Q: What surface does this minibinder cover on Os09g0297100, a flowering-plant protein shown here possibly as a single domain?

The target sequence is: MTLGSSGAGSSVVVPRNFRLLEELERGEKGIGDGTVSYGMDDADDIYMRSWTGTIIGPHNSVHEGRIYQLKLFCDKDYPEKPPSVRFHSRINMSCVNHETGAVDSRKFGVLANWQREYTMETILTQLKKEMATPQNRKLVQPPEGTFF

The starting binder is: MSEEEEEREELKERMKKTVERLREIFEERLREIAEEEDGKGHPFYPASPAEIEKRLRALIKIAEFLYKELEEQ

Folding the sequences together gives this model.
Amino acid sequence: MTLGSSGAGSSVVVPRNFRLLEELERGEKGIGDGTVSYGMDDADDIYMRSWTGTIIGPHNSVHEGRIYQLKLFCDKDYPEKPPSVRFHSRINMSCVNHETGAVDSRKFGVLANWQREYTMETILTQLKKEMATPQNRKLVQPPEGTFF
Amino acid sequence: MSEEEEEREELKERMKKTVERLREIFEERLREIAEEEDGKGHPFYPASPAEIEKRLRALIKIAEFLYKELEEQ
Repeated sequence: MTLGSSGAGSSVVVPRNFRLLEELERGEKGIGDGTVSYGMDDADDIYMRSWTGTIIGPHNSVHEGRIYQLKLFCDKDYPEKPPSVRFHSRINMSCVNHETGAVDSRKFGVLANWQREYTMETILTQLKKEMATPQNRKLVQPPEGTFF
Repeated sequence: MSEEEEEREELKERMKKTVERLREIFEERLREIAEEEDGKGHPFYPASPAEIEKRLRALIKIAEFLYKELEEQ
């Protein structure tokens, strides 16, 4: 989802926190079929920095039916820069550091080629798609229900 | 009004609507928890009533900060 713009040379900038309020509403309403979702962690943080995401592993993969919890952190420079993203639920997939759960920005196209109109939904949706790629769909997985 | 001023007013209106919709979402969840039948339903809600109330208070503060920011642009 992207915010609208008008006319060449517009100087009106959508504030970071308004962009995050729109993302909050999107996540609270539910996204598509519900296989990706996210919500704000700290109710008292007016800067809306810490988020928890959930992905249900896609069909046609060893991840199928597993529930993956992730942390996303939107620092003060979001959305100019991407959030940092880390799996909490253990997963073996090519773009995820096997010791820490961090999504390696150099190995995940959304983070490597970040655009300010990308969202947390963009990240979670593409991570789900990556789970079913030939590179990842058959990788031996750690036991379900284990964490980094 | 300039094109920039019109865009800013549209952004403020979008923000007001977003805040109103979020408030309604959180208030509906409080009603659902209060109306829930019998003892096994509550483990499926991700946040307690106290946590939802904190979110409502935070939403007001976020909105106030954003209105001020937009006025100063």

A: Two binder helices lie across a target helix running from about R16 to K29, the loop before it, and a stretch from M40 to M48. All structures and effects described here come from computation, with no experimental measurement.

Q: The first candidate changes L to S at position 11. What happens?

A: Binder L11 rests against target V14 and F18. The candidate is predicted to bind more weakly, so the starting design remains the parent, the best so far. Serine only grazes target V12 and F18, and is probably too small and polar to cover this hydrophobic patch.

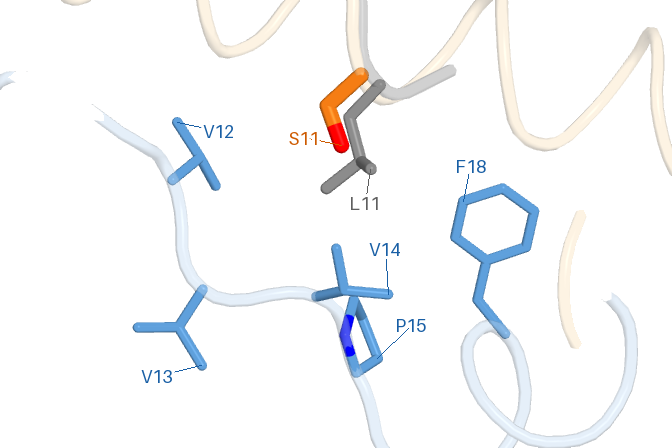
L to S at position 11 near target V14 and F18, with the old side chain gray, the new one orange and target residues blue. These views use one predicted model apiece and draw its polar contacts as dashes; only those that persist from model to model count as bonds in the text.

Q: What about E to K at position 4?

A: Binder E4 brushes target S11 and V12. The substitution is predicted to be neutral and is not kept. Lysine lies closer against both, and binder E69 reaches target P15, but charge seems to matter little beside these uncharged residues.

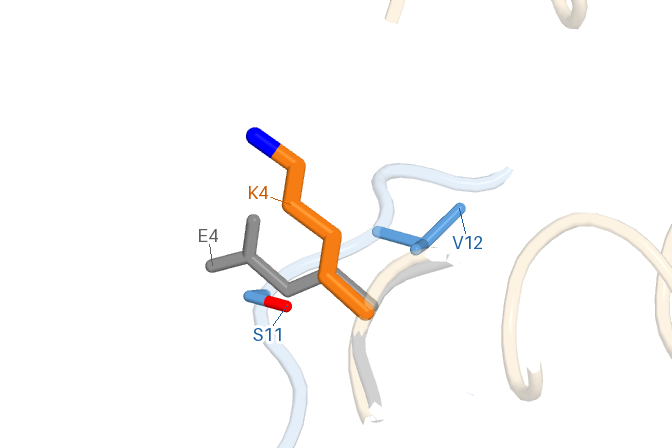
E to K at position 4, beside target S11 and V12.

Q: And E to A at position 7?

A: Binder E7 hydrogen-bonds to target S10 and touches V12. This is predicted to be harmless, and the parent stays. Alanine keeps only the V12 contact, suggesting that the hydrogen bond is worth little.

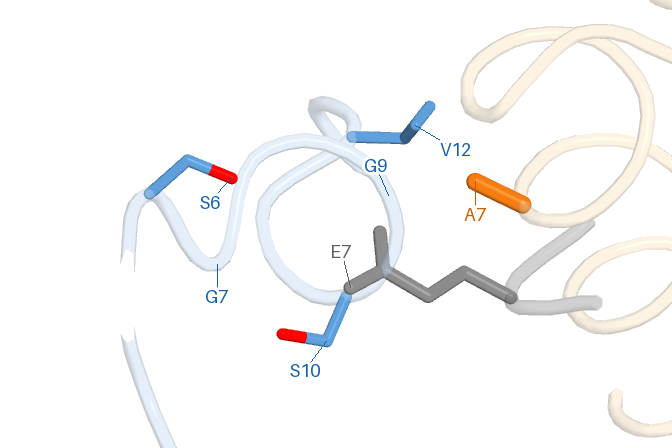
E to A at position 7, near target S10 and V12.

Q: Suppose we combine L to A at position 11, T to E at 18, R to Q at 21 and Q to M at 73?

A: Binder L11 covers target V14 and F18, while binder T18 meets target F18, L21, E22 and E25. Binder R21 forms a salt bridge with target E25, and binder Q73 hydrogen-bonds to the target's V13 backbone. The candidate ranks far lower and is dropped. It has no reliably modelled placement. Lost hydrophobic cover and a new acid beside target glutamates are plausible causes, but neither is isolated.

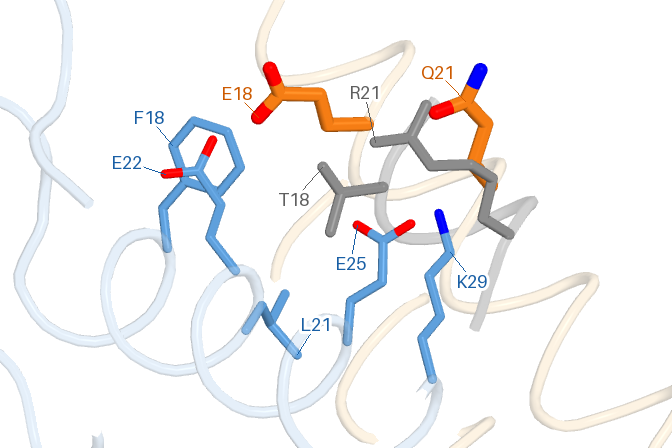
T to E at position 18 and R to Q at 21, overlaid on the parent's pose near target F18, E22 and E25.

Q: How does L to F at position 22 fare?

A: Binder L22 sits against target L24 and E25. The candidate is predicted to bind much worse and is discarded. Its position on the target becomes uncertain, perhaps because a rigid ring is too bulky between the helices.

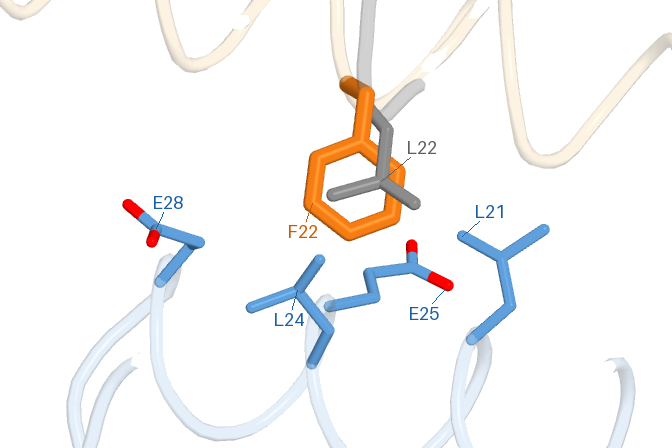
L to F at position 22, facing target L24 and E25.

Q: And F to Y at position 26?

A: Binder F26 leans on target E28. The substitution is predicted to be beneficial, and this becomes the parent. Tyrosine keeps that contact and adds a hydrogen bond to E28, which likely outweighs binder R55 losing touch with target A43.

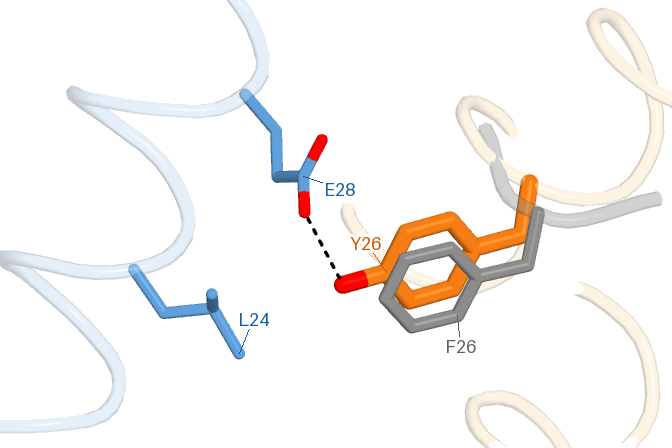
F to Y at position 26, with target L24 and E28.

Q: What if E to L at position 4 accompanies Y to F at 26?

A: Binder E4 skims target S11 and V12, and binder Y26 hydrogen-bonds to target E28. The pair ranks lower, so the parent keeps its tyrosine. Leucine settles against S11 and V12, but phenylalanine cannot make the hydrogen bond. The earlier single substitution at 26 points to that loss as the cause.

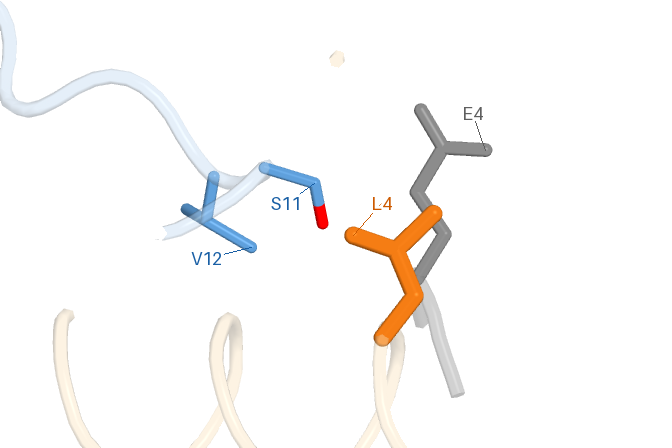
E to L at position 4, beside target S11 and V12.

Q: What does I to K at position 25 do?

A: Binder I25 lies against target E28 and K29. This is predicted to be harmful and is not adopted. Lysine hardly reaches E28, and binder L22 loses its contact there too, though small contacts appear elsewhere. Isoleucine probably fits the carbon portions of these charged side chains better.

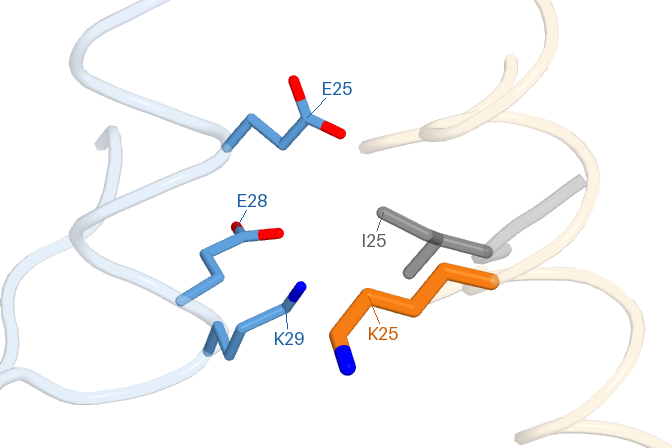
I to K at position 25, near target E28 and K29.

Q: And Y to R at position 26?

A: Binder Y26 both touches and hydrogen-bonds to target E28. Predicted binding is far weaker, so tyrosine stays. No dependable complex emerges. Although arginine could pair with glutamate, it apparently cannot replace the ring's shape.

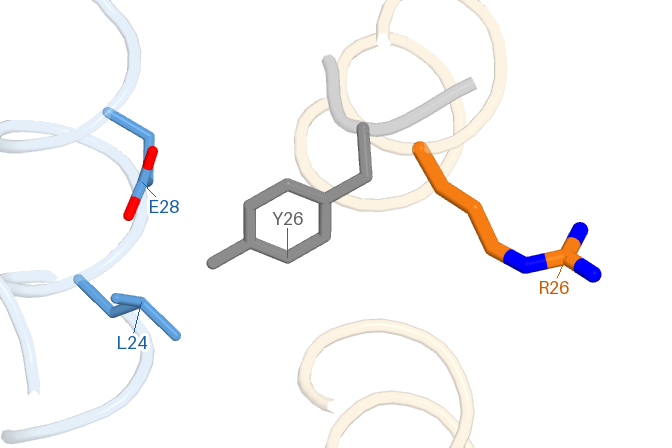
Y to R at position 26, with target L24 and E28.

Q: How about E to T at position 51 with L to R at 59?

A: Binder E51 lightly touches target D41 and A43, and binder L59 grazes target L21. The pair is predicted to be strongly deleterious and is set aside. Threonine makes no lasting contact, while arginine bridges to target E28 and hydrogen-bonds to the M40 backbone. However, binder T18, L22 and K54 lose target F18, E28 and A43, respectively. Accommodating the arginine may shift the binder, though it is not tested alone.

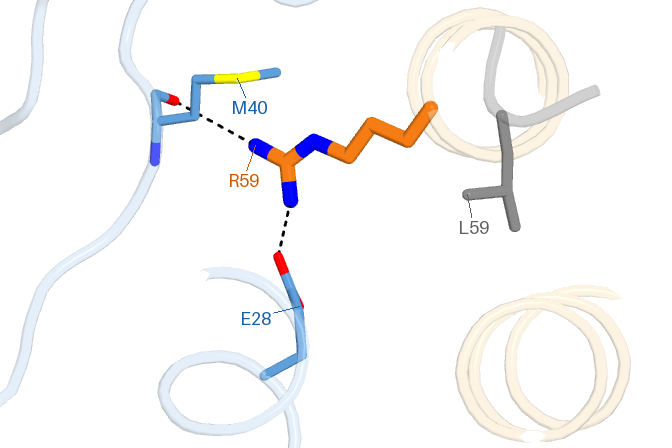
L to R at position 59 near target E28 and M40, with the old binder overlaid on the new pose.

Q: What follows from E to F at position 10 and I to D at 25?

A: Binder E10 has no consistent target partner, while binder I25 touches target E28 and K29. The candidate is predicted to bind worse, leaving the parent in place. Phenylalanine finds no partner either. Aspartate forms a salt bridge with target K29 but sits near the acidic target E25. Together with the lysine result, this suggests that position 25 prefers nonpolar contact to either charge.

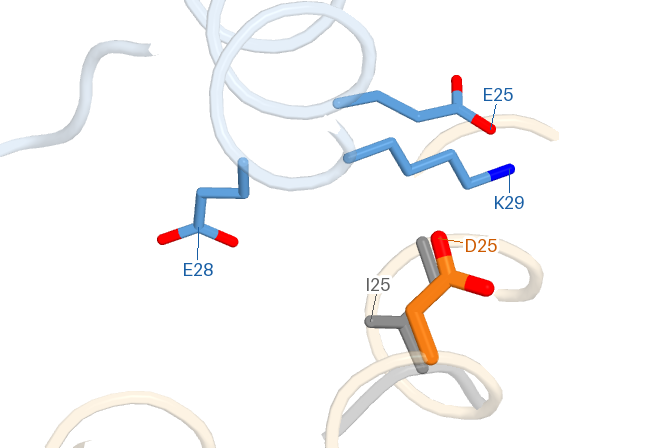
I to D at position 25, among target E25, E28 and K29.

Q: And R to H at position 21?

A: Binder R21 pairs with target E25 but lies near the positive K29. The candidate ranks about level, and arginine stays. Histidine hydrogen-bonds to E25 and touches both residues, so reduced repulsion may offset the lost salt bridge.

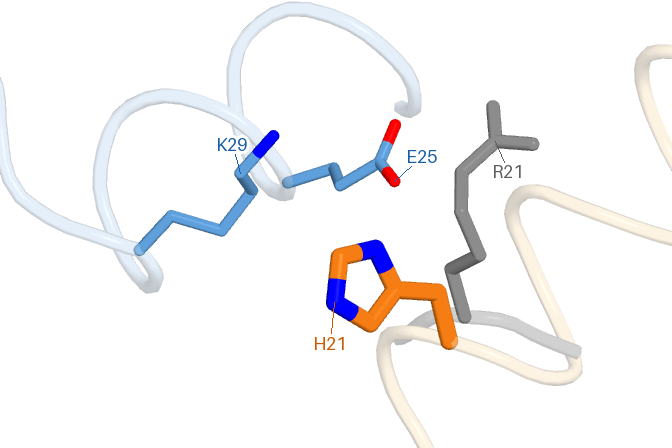
R to H at position 21, with target E25 and K29.

Q: Consider E to W at position 7, R to D at 21, Y to Q at 26 and I to R at 62. What is the effect?

A: Binder E7 contacts target S11 and V12, binder R21 pairs with target E25, and binder Y26 bonds to target E28. Binder I62 nestles among target L21, I46 and M48. The set ranks much lower and is rejected, with no trustworthy placement to inspect. An acid facing E25, a missing ring and a charge in a hydrophobic patch could each contribute.

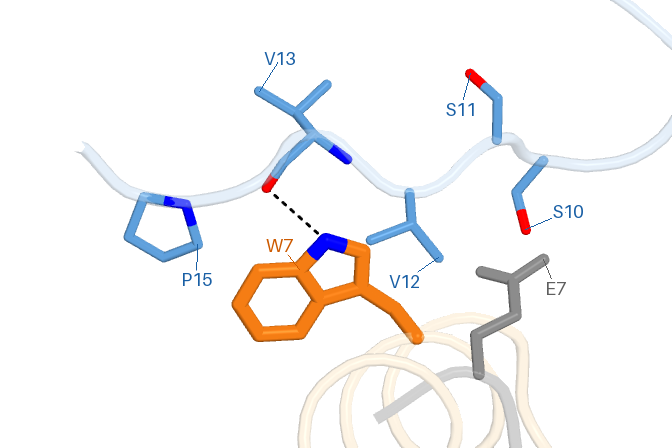
E to W at position 7, near target S10, S11 and V12.

Q: What about M to A at position 15 with L to I at 22?

A: Binder M15 touches target F18, and binder L22 meets target L24, E25 and E28. This candidate is predicted to bind more tightly and becomes the parent. Alanine still touches F18, and isoleucine trades E28 for target L21. Binder I62 gains target M40, while binder L66 exchanges target N17 and L21 for P15. The helices may seat better, but the two substitutions cannot be credited separately.

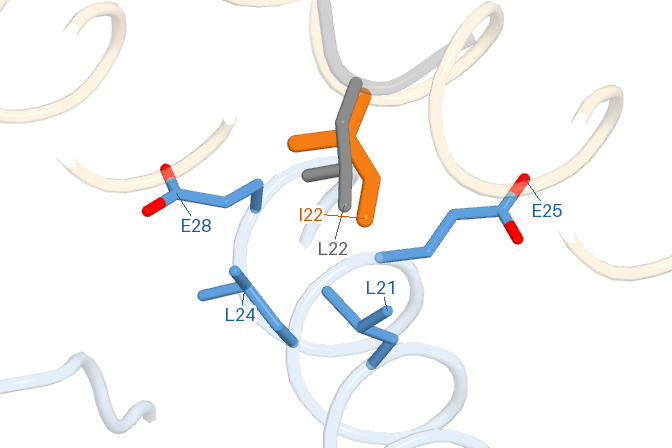
L to I at position 22, near target L21, L24 and E25.

Q: What happens with T to I at position 18, R to K at 55, F to V at 65 and L to V at 66?

A: Binder T18 touches target F18, L21 and E22, and binder R55 forms a salt bridge with target E28. Binder F65 lies on target I46 and Y47, and binder L66 on target P15 and F18. The combination is predicted to be helpful and is carried forward.

Isoleucine keeps threonine's partners with a more hydrophobic surface, and lysine gives up E28 for target M40. Both valines reach target N17, with binder V66 releasing P15. Binder I62 now makes a backbone hydrogen bond to target N17, binder K54 pairs with target D44, and binder V19 takes over target L21 from binder I22. Smaller side chains may let the second helix sit closer, though no substitution is isolated.

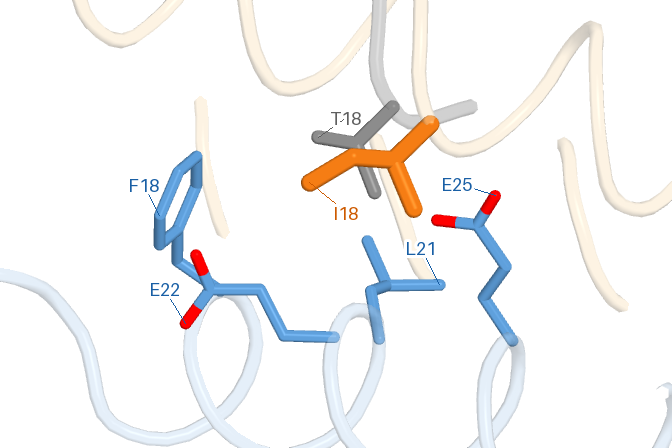
T to I at position 18, facing target F18, L21 and E22.

Q: And K to R at position 54?

A: Binder K54 touches target A43 and pairs with D44. The substitution is predicted to be neutral, so lysine remains. Arginine only brushes A43, without the salt bridge, which suggests that this pairing contributes little.

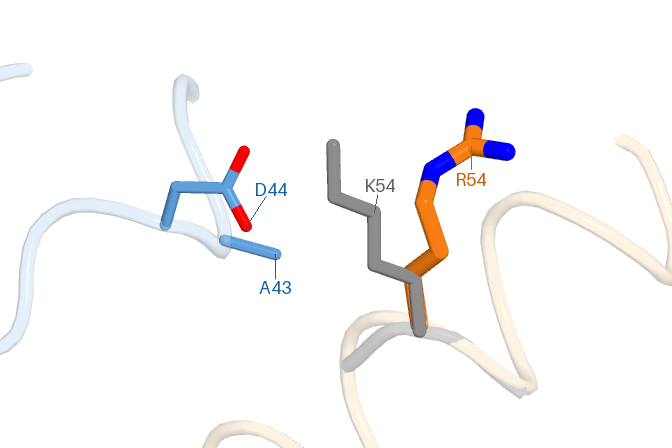
K to R at position 54, beside target A43 and D44.

Q: How do E to I at position 7 and A to G at 58 fare?

A: Binder E7 bonds to target S10 and touches V12, while binder A58 rests on target A43. Predicted binding is about unchanged, and the parent stands. Isoleucine keeps V12, glycine scarcely meets A43, and binder K61 and V65 lose target I46 and Y47, respectively. The contacts do not explain why these losses cost so little.

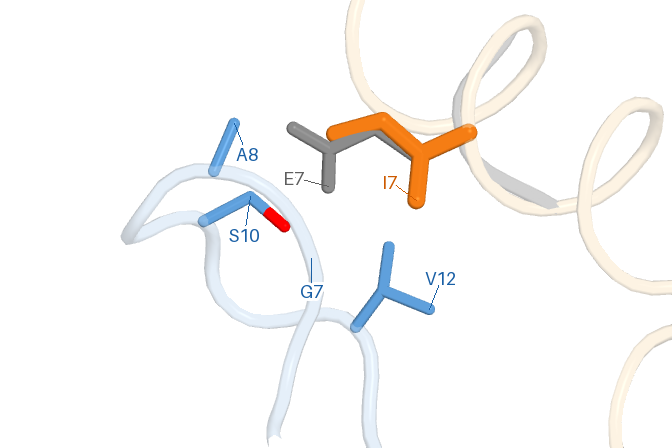
E to I at position 7, near target S10 and V12.

Q: Which design is best overall?

A: It carries A15, I18, I22, Y26, K55, V65 and V66, and is predicted to bind far better than the start, with a confidently modelled interface.

Its sequence is: MSEEEEEREELKERAKKIVERIREIYEERLREIAEEEDGKGHPFYPASPAEIEKKLRALIKIAEVVYKELEEQ

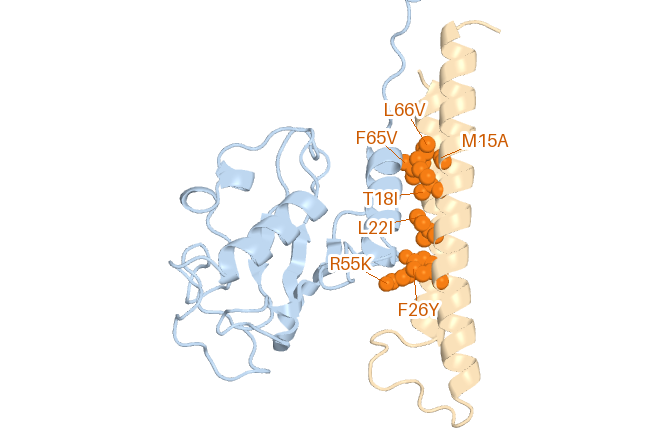
The final complex, with the target pale blue, the binder pale orange and side chains differing from the start as orange spheres.

Q: What does this target want from a binder?

A: The predictions favor a snug nonpolar face over target F18, L21 and L24, supplied by binder L11, A15, I18, V19 and I22. On the second helix, binder I62 covers target L21, M40, I46 and M48, with valines at 65 and 66 beside target N17, though these positions are tested only in combinations. At target E28, they favor tyrosine at binder position 26 for its ring and hydroxyl, and isoleucine at 25, with binder R29 supplying a salt bridge.

Binder positions 4, 7, 21 and 54 tolerate some variation. The predictions argue against serine at 11, phenylalanine at 22, charge at 25, arginine at 26 and, less certainly, arginine at 59. A new salt bridge does not appear to make up for disrupted packing.